# Mutations in a small helical binder against a Bacteroidota YceI family protein

The target was a YceI family protein from Bacteroidota, possibly shown here as a single domain. YceI-like proteins are known for a barrel-shaped fold that can hold long, greasy molecules. Every structure and every outcome below was computed, not measured: better and worse reflect predicted interface scores, and real binding remains unknown.

Target sequence: MKNLKSIALALVVVLSTSSVTAQTKKINTTTSTIEWLAKKVTGKHNGTVNFKDGALIFKGKKLTGGTFTVDMPTLTSTDLTGEYLGKLNGHLKSEDFFSTEKFPTAKLVFKKIGTKSPNVYTVMADLTIKGITNPITFDMTVSGNTAATTFMVDRTKYDIKYNSKSFFESIGDKAIYDDFELKVNLKF

The site combined three kinds of surface. Strand residues K39, K40, G43, K44, H45 and N46 supplied much of its positive charge. A helix presented Y84, K87, L88, H91 and L92. Around them lay loops containing V41, T42, D79, L80, T81, F97, Y162, N163, D173, K174 and I176.

Starting binder, 68 residues: QDFFGPAPKEELEAMSIEVLEDQLEDLRAARKANEEEGDKKLEKILSKQIAAHEARLREARREARRRQ

In silico complex, binder last:
Amino acid sequence: MKNLKSIALALVVVLSTSSVTAQTKKINTTTSTIEWLAKKVTGKHNGTVNFKDGALIFKGKKLTGGTFTVDMPTLTSTDLTGEYLGKLNGHLKSEDFFSTEKFPTAKLVFKKIGTKSPNVYTVMADLTIKGITNPITFDMTVSGNTAATTFMVDRTKYDIKYNSKSFFESIGDKAIYDDFELKVNLKF
Amino acid sequence: QDFFGPAPKEELEAMSIEVLEDQLEDLRAARKANEEEGDKKLEKILSKQIAAHEARLREARREARRRQ
């Protein structure tokens, strides 16, 4: 039975490629953070919302893509406590605001990426909130296995309504700023 | 309820000392900026909100001193 020993030479060698291919690096959704800040003339509210999923795409050391899904029901204020926190969170999740029951996710997808400096990219992305998609542009700093960005979002582009008739009658649109700030820290 | 209007007493009571101090800094900056524009209606609103935050902050500091 000499021919059975010759079959062992048919071992398939799996070669590891060393070419520059796209590498998808998933974020750690527990240690990655999104902080939001909403200003009004009489103060501010701030809080958090969690990632549901996300990834950055690299070719070698170069950032080439990114996609993120936000878990909108996790939206909460961090500036308030107790029963009033529950009331604010209920308002933020309501149909007049983010409508998180109807739109349980927000999404951000990188569309164009330019290098601004060695660790800084200019990103043009599509942001989807309440089923409405608009382009945004922001700078993102990538260092090791972390990335950071801060950018403004115009809430009026996403059907986020005012709901204070008596206060608006007294001072008009000065009550609430149109922009809210997102501060994002990624771990991957 | 209108969380983007003036902060009612219940909202102020739901804030920590650190949050009250941070919001006071922003309110005082907004009042100073409004002095340059001369909007008297907004001045009254900001002054009322500052006074309410200051009163709550004093109360919260007294409460914190009574704890162990």

In its modelled pose, the binder's N-terminal loop (D2 to P6) ran across the site, with F3 against the target helix and F4 near F97 and I176. Helix 1 placed E11 beside K40 and A14 beside L80 and Y84. Helix 2 faced K44 with D22, Q23 and D26, while helix 3 set L42, L46 and Q49 near V41 and T42. This design was the first baseline.

1. The D2P/P6M/Q23L mutant was scored against the baseline, and its predicted binding was judged much worse. In the baseline, loop residues D2 and P6 touched the target's S164 and F167, while the side chain of helix 2 residue Q23 hydrogen-bonded to the backbone of K44. The mutant had no reliable modelled pose, so its new contacts could not be read. Leucine cannot replace glutamine's hydrogen bond, which may have contributed, but the three mutations were not separated. The baseline stood.

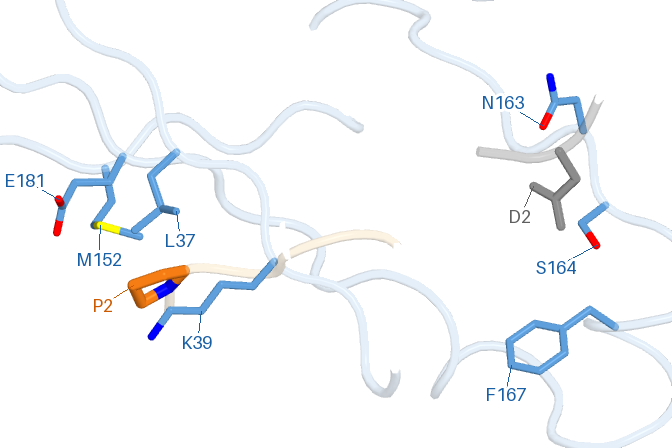
Close-up of D2P, laid onto the earlier design's pose, with the old side chain gray, the new one orange, and target residues including S164, N163 and F167 blue. Here and below, any dashes link polar atoms that lie close in one sampled model; the text counts only contacts that most of the models share.

2. Per the model, D39L probably lowered affinity for the target, and by a wide margin. D39, in the loop before helix 3, had formed a salt bridge with the target's K174. Leucine carries no charge, so it could not keep that pairing, a likely reason for the drop. The model did not settle on a trustworthy placement for the mutant. D39 was kept.

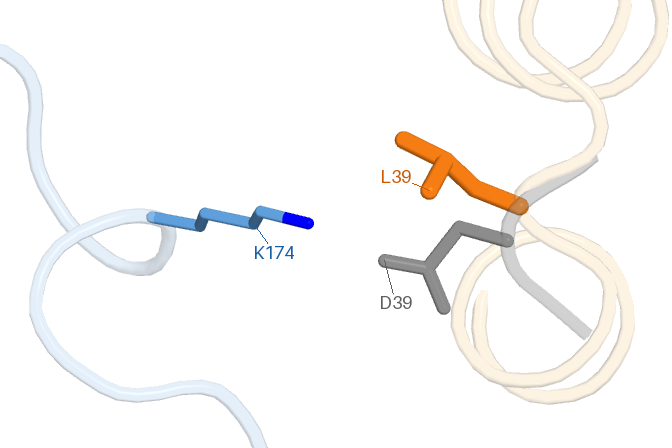
Close-up of D39L, laid onto the earlier design's pose, beside target residue K174.

3. After E11G, the binder was predicted to show a large loss in affinity relative to the baseline. E11, on helix 1, had paired with K40 in a salt bridge, hydrogen-bonded to H45 and Y84, and lain against both of those residues. Glycine has no side chain with which to do any of this, which plausibly explains the result. The mutant's pose was too uncertain to show what replaced those contacts, and E11 stayed.

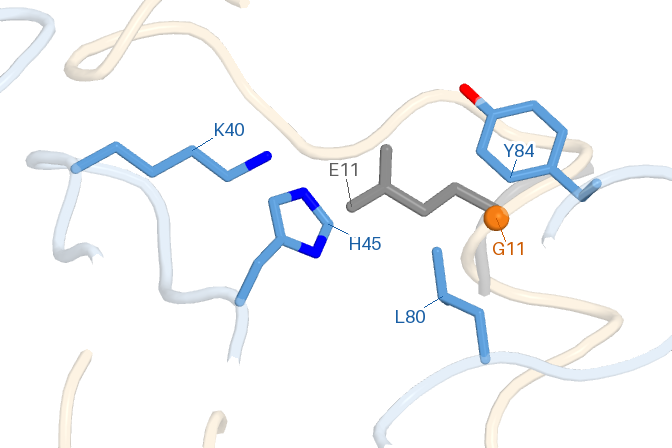
Close-up of E11G, laid onto the earlier design's pose, with target residues K40, H45, L80 and Y84.

4. Our model estimated that Q23A strongly diminished binding. This mutant tested position 23 alone. The baseline glutamine packed against K44 and used its side chain to hydrogen-bond to that residue's backbone. Alanine is smaller and cannot form the bond, so losing it is the likeliest reason, although the mutant's own pose was not dependable. Q23 was retained.

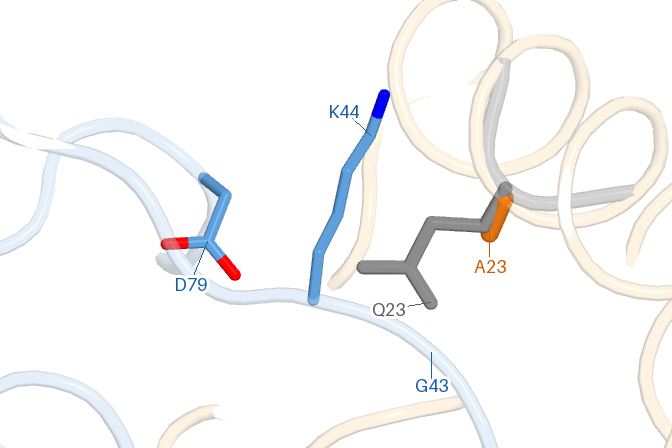
Close-up of Q23A, laid onto the earlier design's pose, near target residues G43, K44 and D79.

5. The predicted affinity of the D26F mutant, set against the baseline, came out ahead. D26, on helix 2, had made a salt bridge with K44. Phenylalanine gave up that charge pairing but lay across K39, G43 and K44. Elsewhere, P8 now touched Y84 and I45 reached I171. The broader contact of a large aromatic side chain may have outweighed the lost salt bridge. F26 was carried forward into the new baseline.

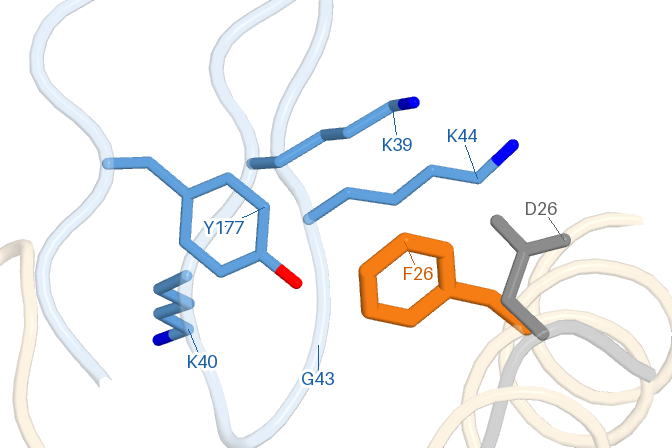
Close-up of D26F, with target residues K39, K40, G43, K44 and Y177.

6. The F26K mutant was scored against this new baseline, and its predicted binding was judged much worse. F26 had covered K39, G43 and K44. Lysine placed a positive charge beside two target lysines, so repulsion is a reasonable inference. No firm pose emerged to show where the new side chain went. F26 remained.

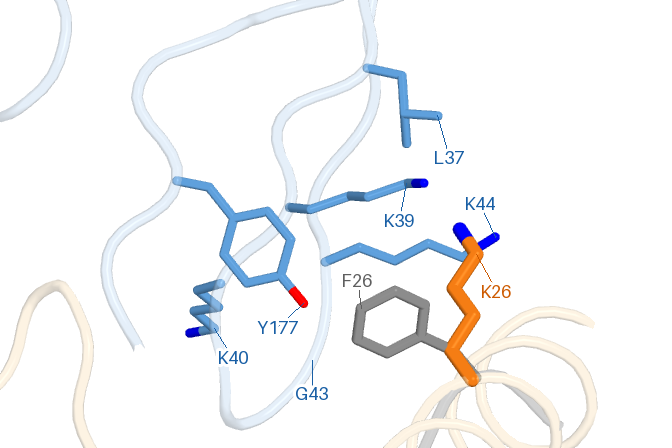
Close-up of F26K, laid onto the earlier design's pose, facing target residues K39, K40, G43 and K44.

7. Per the model, V19N probably lowered affinity for the target. At the start of helix 2, V19 had packed against D79. Asparagine instead used its side chain to hydrogen-bond to the backbone of D79. A polar contact was therefore gained while the predicted outcome declined, and the listed contacts do not explain why. V19 was kept for the time being.

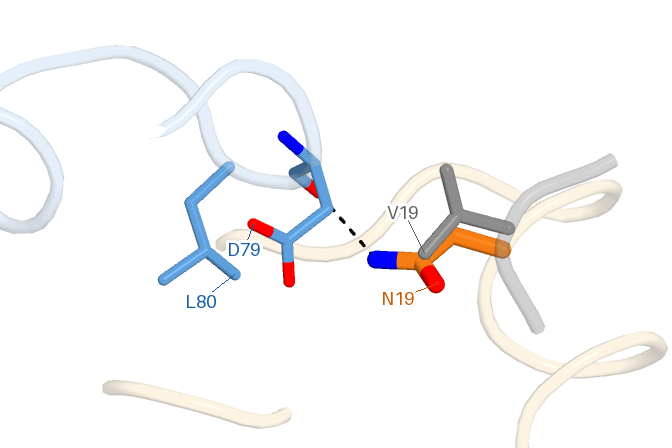
Close-up of V19N, with target residues D79 and L80.

8. After V19A/L42V/I45L, the binder was predicted to show a gain in affinity over the baseline. A19 still touched D79. On helix 3, V42 kept only a slight contact with V41, while L45 held F167 and I171 and added T42. F3 also shifted: it gained a backbone hydrogen bond to H45 and contacts with Y84 and K87, but left A38, H45's side of the packing, and L92. The resettled loop and the added T42 contact may both have helped, but the three mutations cannot be ranked. All three were carried forward.

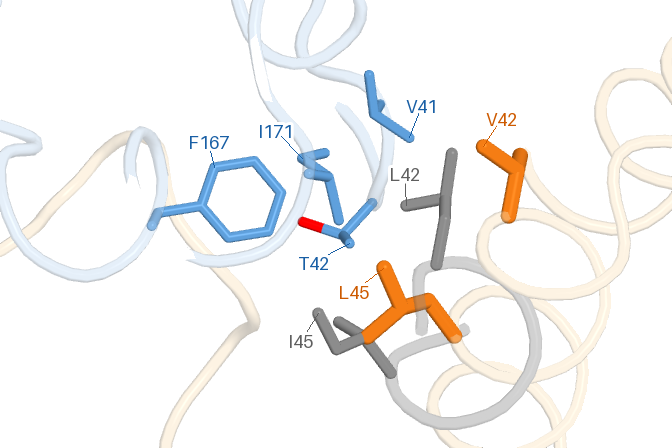
Close-up of I45L and L42V, with target residues V41, T42, F167 and I171.

9. Our model estimated that F4H/E10A/E11H strongly diminished binding. Loop residue F4 had packed on A38, H45, F97 and Y162. On helix 1, E10 had a salt bridge with K87 and contact with Y84, while E11 had a salt bridge with K40 and a hydrogen bond to Y84. The mutant removed both acids facing target lysines, a plausible cause, but F4H changed at the same time. Its pose could not be trusted, and the baseline was unchanged.

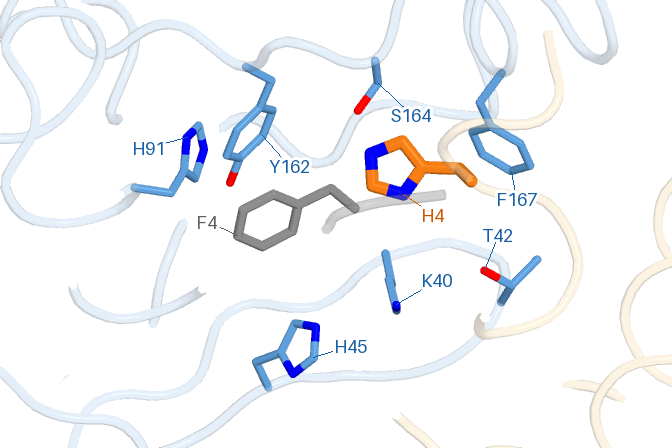
Close-up of F4H, laid onto the earlier design's pose, among target residues including H45, H91 and Y162.

10. The predicted affinity of the P8A mutant, set against the baseline, came out far behind. P8, in the loop leading into helix 1, had made only a marginal contact with Y84, and A8 made no lasting one. Meanwhile, E11 gained a hydrogen bond to H45 and L46 gained contact with V41. So small a local loss does not account for so large a predicted drop. P8 was kept.

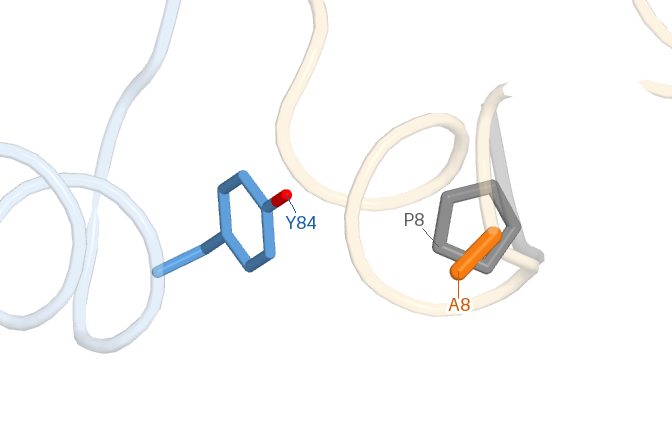
Close-up of P8A, near target residue Y84.

11. The P8T mutant was scored against the baseline, and its predicted binding was judged better. T8, like A8, had no lasting contact with the target, so the benefit did not come from direct touch. D2 left S164 and formed a salt bridge with K174, while F3 exchanged H91 for L80. The new pairing of opposite charges may have helped, though how position 8 influenced it is unclear. T8 was carried forward.

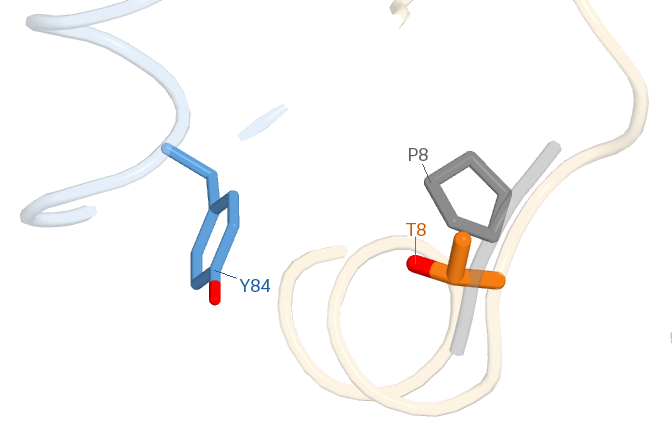
Close-up of P8T, near target residue Y84.

12. Per the model, A14S probably lowered affinity for the target. On helix 1, A14 and S14 made the same contacts: backbone hydrogen bonding to T81 and packing on Y84. E10 gained a salt bridge with K87, E11 a hydrogen bond to Y84, and F3 contact with H91. However, D2 lost its salt bridge with K174 and F3 lost L80. Serine's added polarity against Y84 may have been unfavorable, but the evidence is thin. A14 stayed.

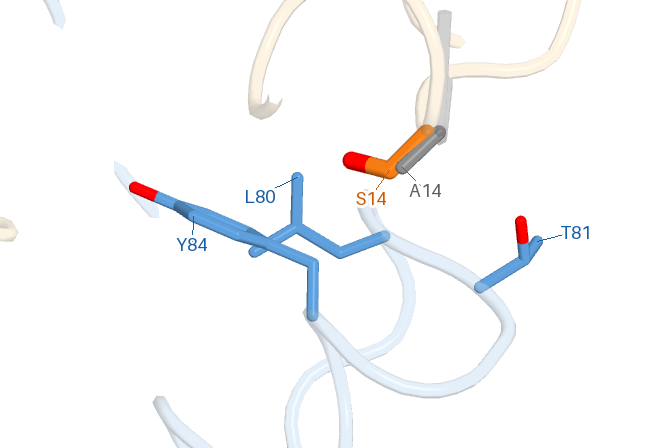
Close-up of A14S, with target residues L80, T81 and Y84.

13. After D2P/P6I/Q23Y, the binder was predicted to show a large loss in affinity relative to the baseline. D2 had been paired with K174, P6 had rested on D173, and Q23's side chain had bonded to K44's backbone. Proline cannot supply the charge of D2, which may have mattered, but the changes came together and no credible pose was available. None was adopted.

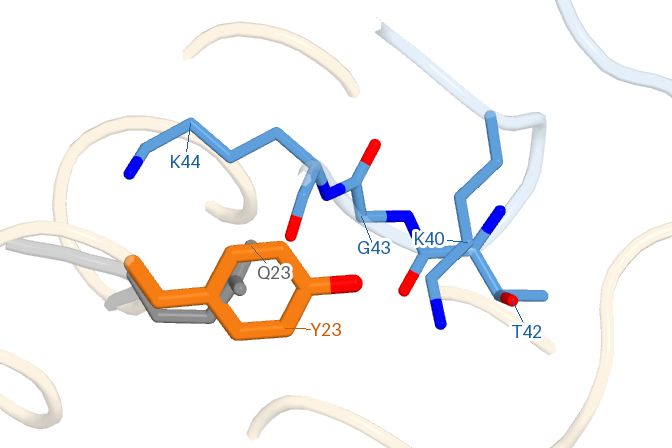
Close-up of Q23Y, laid onto the earlier design's pose, with target residues K40, T42, G43 and K44.

14. Our model estimated that Q1I/F3M/P6S strongly diminished binding. I1 still packed on Y84. M3 kept its backbone hydrogen bonds to K40 and H45, but lost the contacts F3 had made with L80 and K87. S6 gained hydrogen bonds to T42 and D173, and F4 reached L88. Replacing an aromatic side chain with a flexible one may have weakened the hold on the target helix, though the mutations were not separated. The baseline kept all three original residues.

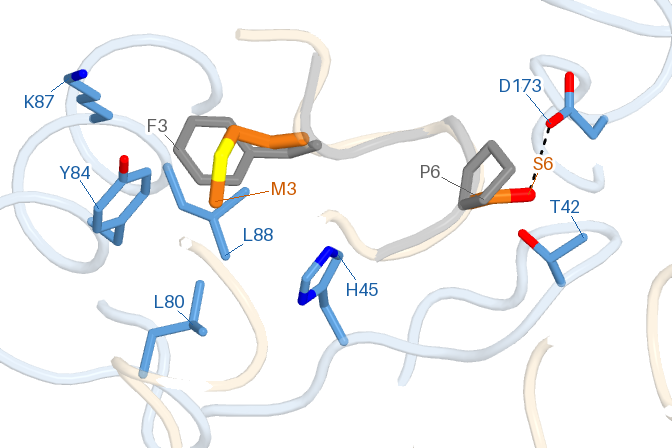
Close-up of F3M and P6S, with target residues including T42, Y84, K87, L88 and D173.

15. The predicted affinity of the D2P/Q23M/Q49M mutant, set against the baseline, came out far behind. It removed D2's charge opposite K174, Q23's side-chain hydrogen bond to K44's backbone, and the helix 3 glutamine that touched T42. Losing polar partners is a plausible cause, but the shares are unknown, and the modelled arrangement was unreliable. The original residues stayed.

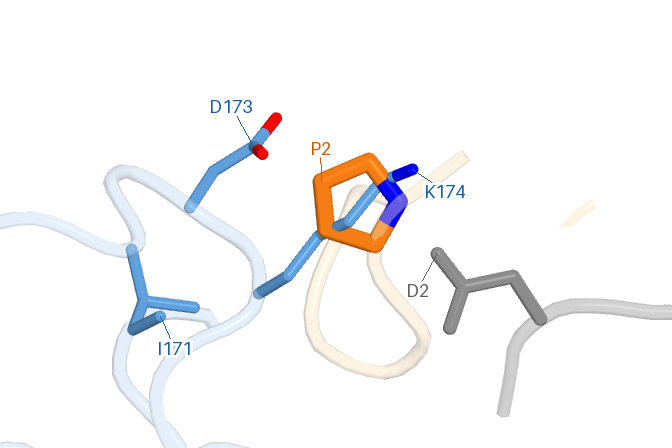
Close-up of D2P, laid onto the earlier design's pose, with target residues I171, D173 and K174.

16. The A14L mutant was scored against the baseline, and its predicted binding was judged much worse. A14 sat close to Y84 while its backbone bonded to T81. Leucine is considerably larger, so crowding is a sensible inference, although the pose was too doubtful to confirm it. A14 was kept.

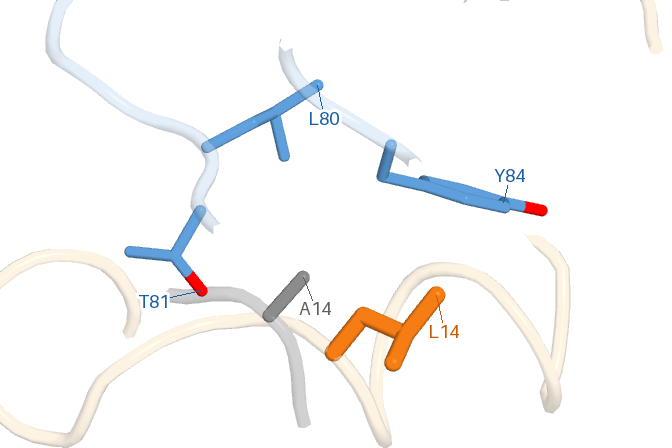
Close-up of A14L, with target residues L80, T81 and Y84.

17. Per the model, F26K probably lowered affinity for the target by a large amount. This repeated an earlier mutation on the updated baseline. F26 again covered K39, G43 and K44, and lysine again brought like charge to that patch, the likely problem. The model gave no secure position for K26. F26 stayed.

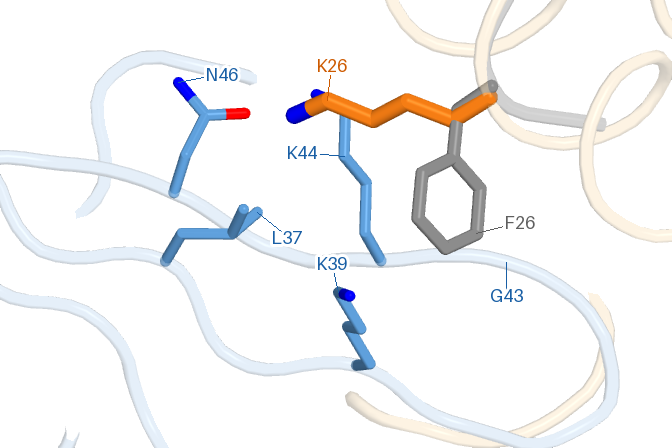
Close-up of F26K, laid onto the earlier design's pose, with target residues K39, G43, K44 and N46.

18. After Q23I, the binder was predicted to show a loss in affinity relative to the baseline. I23 packed on K44 but could not hydrogen-bond to its backbone as Q23 had, the probable reason. D2 also lost its packing on K174. Q23 was kept.

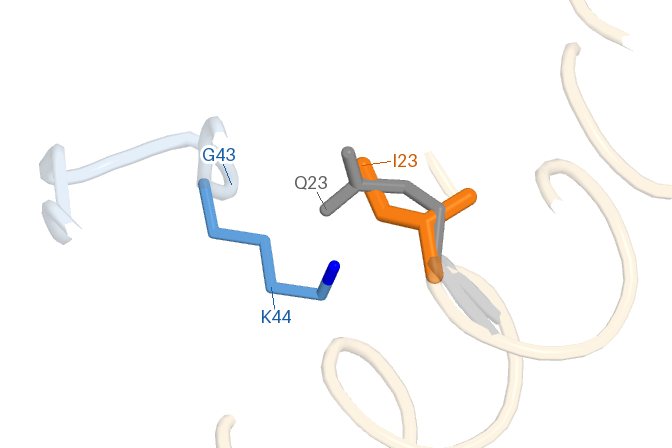
Close-up of Q23I, with target residues G43 and K44.

The best design overall was therefore the baseline reached with P8T, which also carried D26F and V19A/L42V/I45L. It was predicted to be far better than the starting binder, with a confident modelled interface.

Final sequence: QDFFGPATKEELEAMSIEALEDQLEFLRAARKANEEEGDKKVEKLLSKQIAAHEARLREARREARRRQ

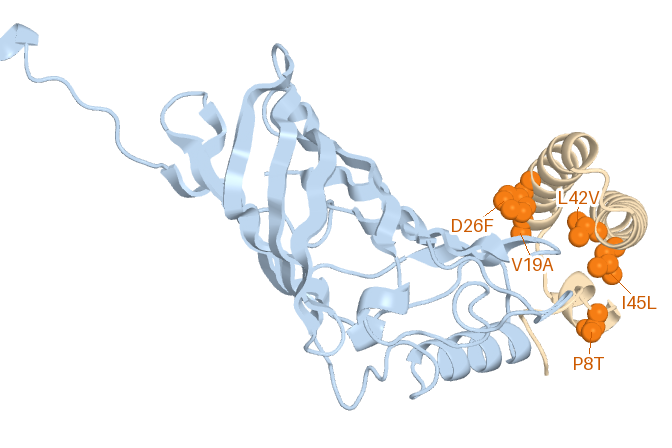
The whole final complex, with the target pale blue, the binder pale orange, and the side chains that differ from the start shown as orange spheres.

What this target wants, as far as the predictions go, is a binder that answers its lysines with acids and covers its greasy and aromatic patches without crowding them. On helix 1, they favor glutamate at position 11, facing K40; glycine there was much worse by itself. Alanine suits position 14, where serine was worse and leucine much worse. On helix 2, they favor glutamine at 23, whose side chain reaches K44's backbone. Alanine and isoleucine both fell behind when tested alone, so packing without that bond appears insufficient. Position 26 favors phenylalanine over the original aspartate, and lysine should be avoided there.

The loop evidence is less certain. Aspartate at position 2 can pair with K174, and every mutant with proline there did much worse, but always alongside other changes. F3 and F4 appear to suit the target helix and the F97 and Y162 region, yet their replacements were also tested only in combination. Threonine was preferred at position 8, proline was acceptable and alanine poor, for reasons the contacts do not reveal. D39 is worth keeping because its loss was costly in the starting design, although its K174 contact is not part of the final interface. Alanine at 19, valine at 42 and leucine at 45 are supported only as a set; asparagine at 19 was worse than valine. The safest next design would preserve the acids, Q23, A14 and F26, and test the loop positions one at a time.